Student: What is the target, and where does the binder sit?

Tutor: It is a DUF1499 domain-containing protein from Anaerolineales, possibly just one domain of it. The site combines loops with a few strand residues. Every structure and binding verdict here is a prediction from a modelled interface, not a measurement.

Student: The target sequence is MPDNLGVENGRLAPCPSSPNCVSTQATDEEHGIAPIAYAGETSAAHATILAILQADPQFTIITNTPTYIHAEARSSLWKFIDDVEFFFDEADSLIHFRSAARLGYGDAGVNRQRMEEIRRAFQAES

Our starting design, an 80-residue helical minibinder, is MKKKKKKKLYKRLLKEFMKQLFKKGVDLMTDEQFEQFRDHVRENFEDEDEELNEEFEETGIDKEKFFKAMEEYLIRKRNR

Predicted complex (target, then binder):
Amino acid sequence: MPDNLGVENGRLAPCPSSPNCVSTQATDEEHGIAPIAYAGETSAAHATILAILQADPQFTIITNTPTYIHAEARSSLWKFIDDVEFFFDEADSLIHFRSAARLGYGDAGVNRQRMEEIRRAFQAES
Amino acid sequence: MKKKKKKKLYKRLLKEFMKQLFKKGVDLMTDEQFEQFRDHVRENFEDEDEELNEEFEETGIDKEKFFKAMEEYLIRKRNR
């Protein structure tokens, strides 16, 4: 398990130089991705993200606090793990996230695709 | 019957392994990234996946030999 998981001063860990990471807080095009905006209560947005993750067997919830979720996304055969983290920025009503492979250099776009699918699911539930 | 199941399982495992090598960009890894990746392949050998272990037992594929061959292939591909 990486030692840089979590939130420090409103920030998730930066992405490494390898293209197997996306982050809403990265400014470059290779790693950057838009955050998820929400309306209403942060607790409702949090519950929606949890429901999306729990409905999909690839995810195992590791850490769950009112403002932060860490889930492992696991491939079915070779058990490669991507870490998916959500930080709920109540002040701006934004869900920041980071999705990163633990191992290797590339991911063939899997981390970005996963987060866009979660965004679509969130929008459908909201 | 057993021979047909054995060939099918072997092909499935090999196909997925090759997809992972391509996806992860083995040729572009640093030496540290490669070592961590190789260790993960080895750890799958020790994995307690009951369904996969049953498939190895049913087909007669030696799990230890299979994963060792995959690790050796990975090392050869890296050094190519």

Each trial mutates the reference, the best binder so far. Would H40W be preferred over it?

Tutor: No, the reference is predicted to bind far better. Binder H40, in helix 2, hydrogen-bonds to the backbone of target W78 and K79 and lies against K79, F80 and L103. Tryptophan yields no reliable pose, perhaps because it cannot reproduce that polar fit.

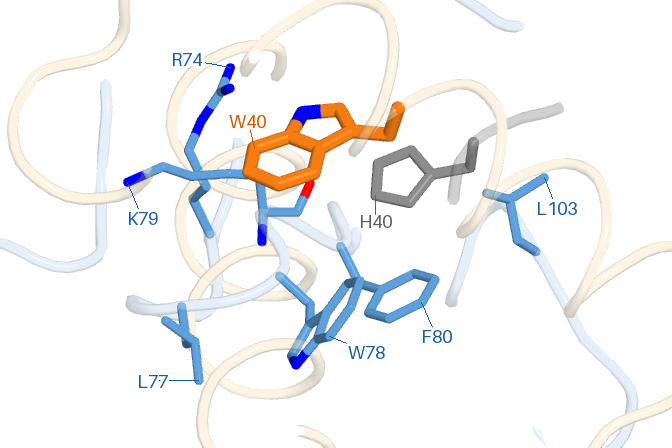
H40W overlaid on the earlier pose near target W78, K79, F80 and L103, with the old side chain gray, the new orange and target residues blue. Here and below, any dashes link polar atoms that lie close in one sampled model; a bond that most other predictions lack is treated as absent in the text.

Student: How do D49G and F66Y together affect the favourability of binding?

Tutor: It is predicted to go down. The binder's loop loses a salt bridge to target K79, and in helix 4, Y66 only grazes target W78, where phenylalanine packed. Either mutation could be responsible.

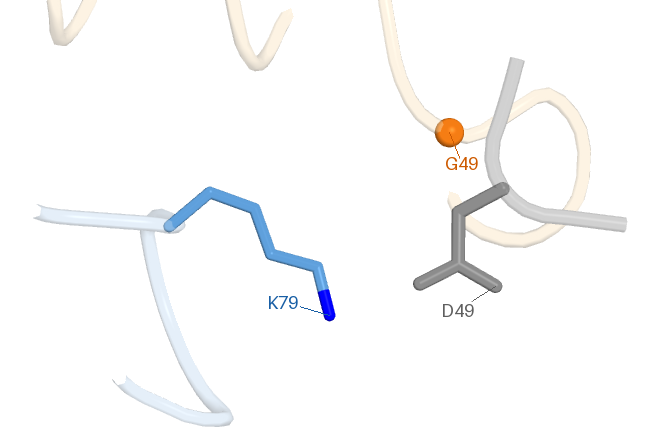
D49G beside target K79.

Student: Is F45V affinity-enhancing, affinity-reducing or neutral?

Tutor: Affinity-enhancing, by prediction, so it enters the reference. Neither side chain at this helix 2 position keeps steady contact with the target, so contacts don't explain the gain.

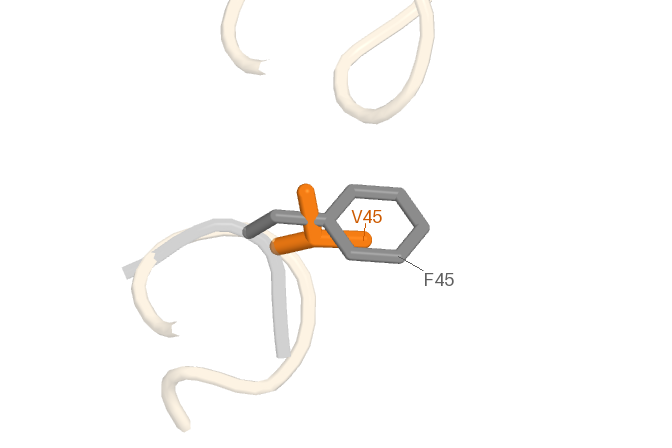
F45V, with no target residue close enough to draw.

Student: Would L28K be preferred?

Tutor: No; neither is predicted to bind better. Both residues at this loop position rest on target Y105, lysine presumably using its hydrocarbon stem. L28 stays.

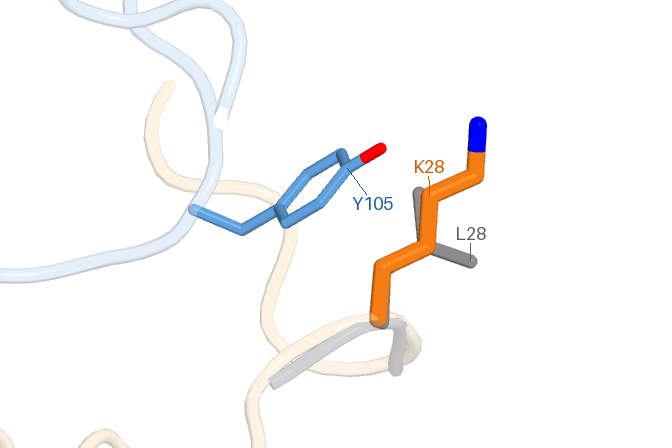
L28K beside target Y105.

Student: What does R80Q do to binding?

Tutor: Predicted favourability is essentially unaffected. The binder's last residue has no steady target contact in either form.

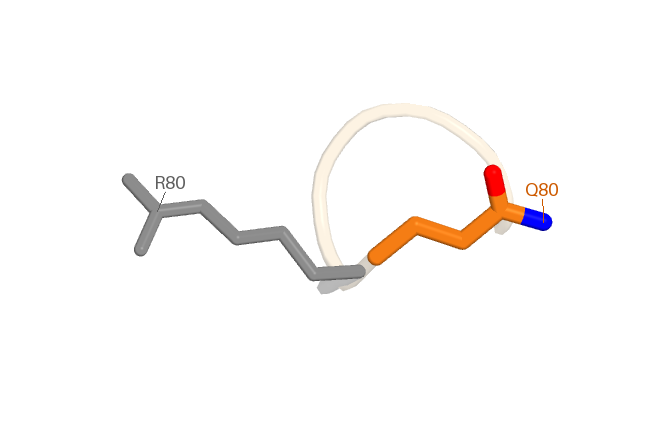
R80Q, with no target residue close enough to draw.

Student: How would you classify F37A?

Tutor: As affinity-reducing in the model. Binder F37, in helix 2, packs against target F80. Alanine merely brushes target L103, and binder Q20 loses F80 too. The large ring probably supplies nonpolar cover that a methyl group cannot.

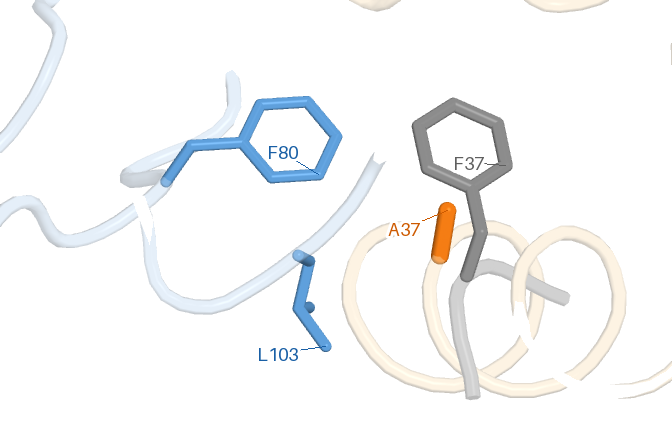
F37A near target F80 and L103.

Student: Is D47N preferable to the reference?

Tutor: No, their predicted binding is similar. The loop aspartate leans on target K79, while asparagine only skims L77 and K79. Binder N44 gains a hydrogen bond to the target W78 backbone, which may compensate.

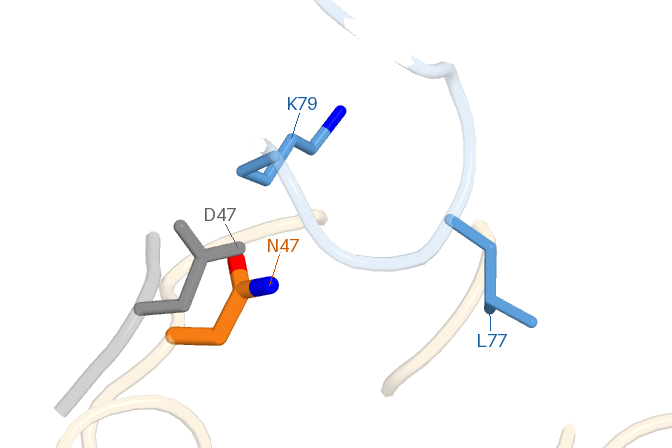
D47N near target L77 and K79.

Student: How does Q36E affect favourability?

Tutor: It is predicted to stay about level. Both side chains at this helix 2 position scarcely reach target L103, so the added charge probably sits at the margin.

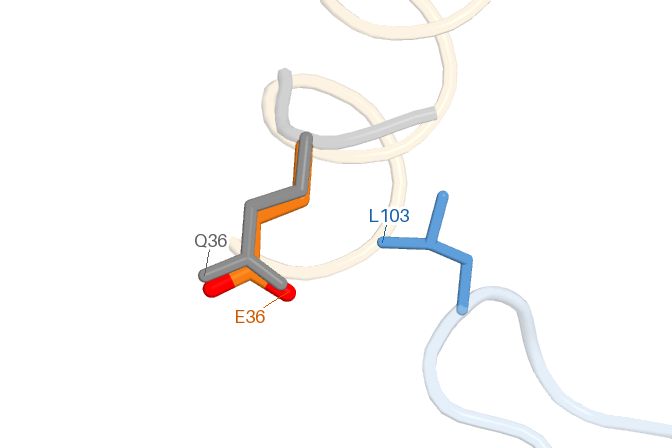
Q36E beside target L103.

Student: Which class does H40F fall into?

Tutor: Strongly affinity-reducing, as predicted, with no dependable pose. Phenylalanine keeps a ring but has no nitrogen to make histidine's hydrogen bond to the target W78 backbone. Aromatic character alone seems insufficient.

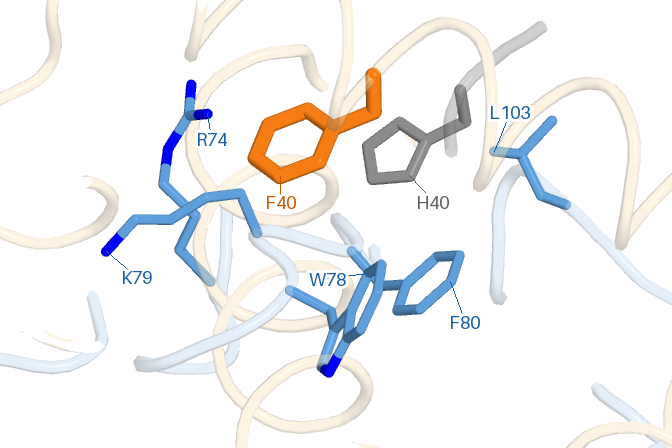
H40F overlaid on the earlier pose near target W78, K79, F80 and L103.

Student: Would R12P with L52K be preferred?

Tutor: No, the reference is predicted to bind better. In helix 3, L52 packs on target L77; lysine keeps that, reaches W78 and hydrogen-bonds to the L77 backbone. However, position 12 loses its faint L77 contact and binder F67 leaves W78. Proline may disturb helix 1, but the pair cannot be separated here.

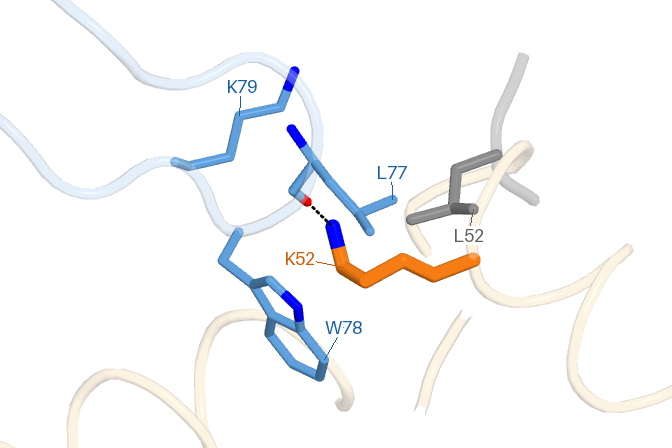
L52K near target L77, W78 and K79.

Student: What happens to favourability with M29E?

Tutor: It falls sharply in the prediction, and no pose is trustworthy. Binder M29, in a loop, lies against target G104. Glycine exposes mostly backbone, so a carboxylate there would probably shed water without finding a countercharge.

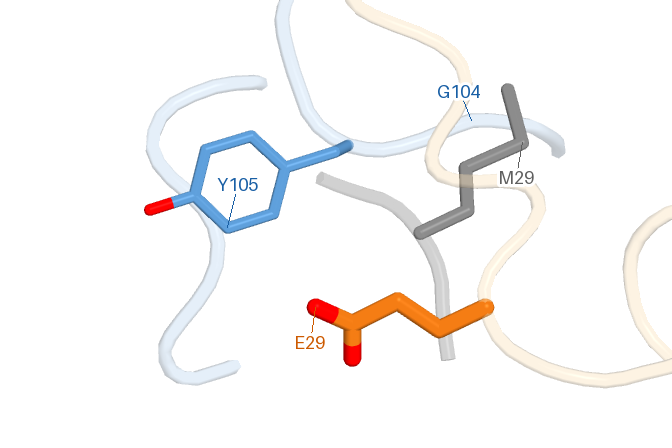
M29E overlaid on the earlier pose near target G104 and Y105.

Student: How do you classify Q33Y with Q36T?

Tutor: The pair is predicted to be strongly affinity-reducing, with no convincing pose. In helix 2, Q33 lightly touches target S18, G104 and Y105, and Q36 grazes L103. Tyrosine might crowd the target, or branched threonine might weaken the helix; neither is isolated.

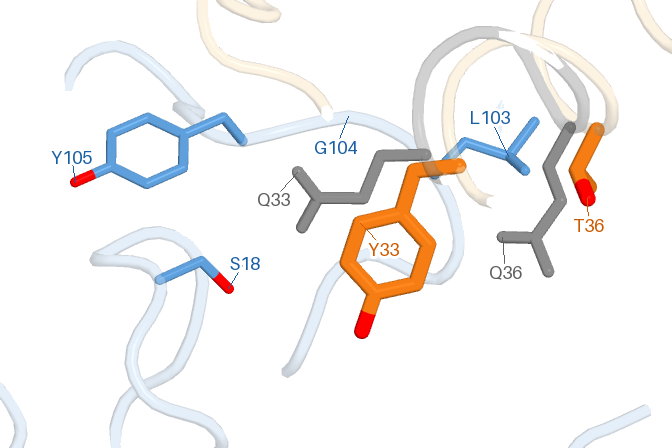
Q33Y and Q36T near target S18, L103, G104 and Y105.

Student: Would R12L be preferred?

Tutor: No; neither has a predicted edge. Leucine gives up arginine's faint contact with target L77 at no evident cost. That suggests the R12P pair suffered from something other than losing arginine.

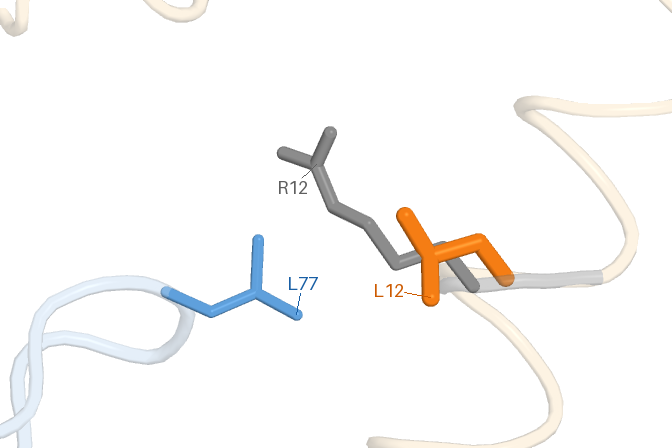
R12L near target L77.

Student: How does H40I affect binding?

Tutor: Predicted favourability drops steeply, and the pose becomes uncertain. Isoleucine is nonpolar, like target F80 and L103, but cannot replace the hydrogen bond to W78. With rings and an aliphatic chain all faring badly, histidine's compact, polar shape appears to matter.

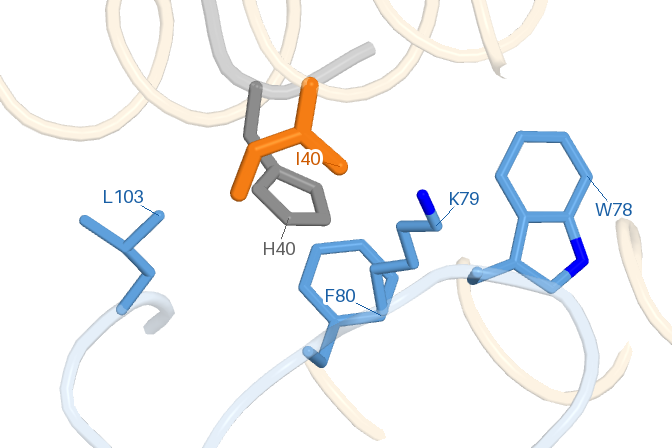
H40I near target W78, K79, F80 and L103.

Student: Where does L13D fall?

Tutor: It is strongly affinity-reducing in the model, with no reliable pose. Binder L13, in helix 1, packs against target L77. Aspartate probably puts charge into a greasy contact and may also destabilize the helix.

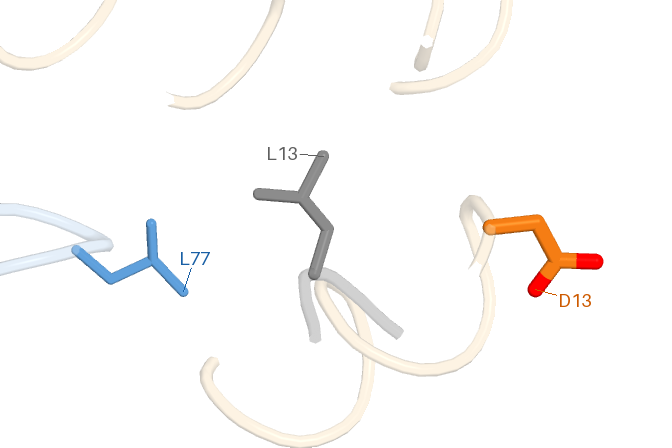
L13D overlaid on the earlier pose near target L77.

Student: Would F17M with K23A be preferred?

Tutor: Yes, it is predicted to bind better, and both helix 1 mutations join the reference. F17 packs on target W78; M17 touches both L77 and W78 and adds a hydrogen bond to W78 through its backbone. Binder L21 gains W78 as F66 loses it. A23 gives up lysine's packing on target D107, A108 and V110 but keeps the backbone hydrogen bond with D107. Flexible methionine may seat W78 better, though neither mutation can be credited alone.

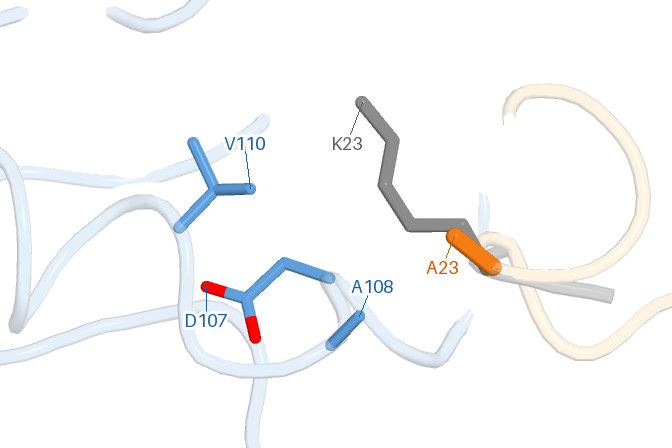
K23A near target D107, A108 and V110.

Student: How does L52H affect favourability?

Tutor: It rises greatly in the prediction, and H52 is carried forward. Histidine keeps leucine's packing on target L77, adds K79 and hydrogen-bonds to the L77 backbone. Binder K24 also gains a hydrogen bond to the target L103 backbone, while binder V41 and N44 leave W78. Combining packing with a polar bond plausibly suits this exposed loop. Lysine made that bond too, but its pairing with R12P prevents a fair comparison.

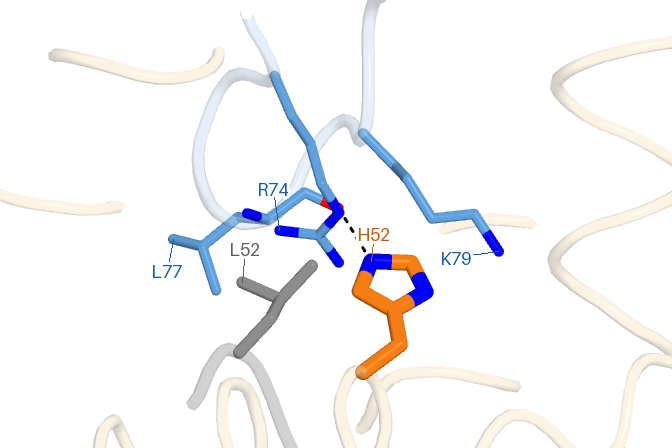
L52H, with the old binder overlaid on the new pose, near target R74, L77 and K79.

Student: Which design is best overall?

Tutor: The one carrying F17M, K23A, F45V and L52H. Its modelled interface is confident, and it is predicted to bind far better than the start.

Its sequence is MKKKKKKKLYKRLLKEMMKQLFAKGVDLMTDEQFEQFRDHVRENVEDEDEEHNEEFEETGIDKEKFFKAMEEYLIRKRNR

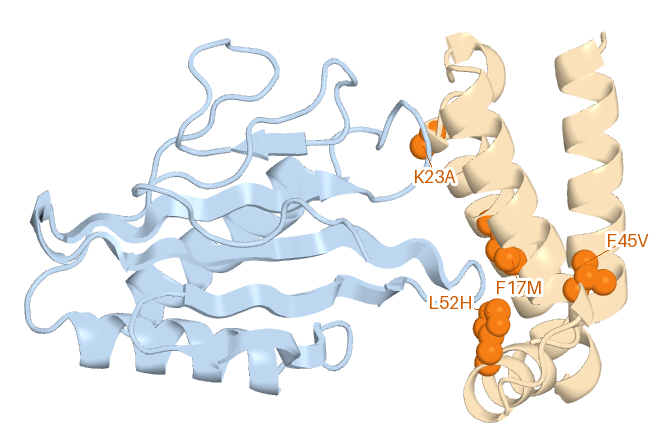
The final complex, with the target pale blue, the binder pale orange and side chains that differ from the start as orange spheres.

Student: So what does this target want from a binder?

Tutor: The predictions favor nonpolar cover for target L77, W78 and F80. Binder M17, L21, F66, F67 and M70 surround W78, M17 and F56 meet L77, and F37 supplies a large ring against F80. They also favor histidines at binder positions 40 and 52, which pack while hydrogen-bonding to the backbone of target W78 and L77, respectively.

Along the other target loop, binder M29 rests on G104, and K24 bonds to the backbone at L103, Y105 and G106. Acidic side chains line the edge: binder D47 and D49 pair with target K79, and E55 with target R74, although D47 tolerated asparagine earlier.

Binder positions 12, 28, 36 and 80 each accept the single substitution tried. The predictions argue against acids at 13 or 29, shrinking F37 to alanine, and replacing H40 with a large hydrophobic residue.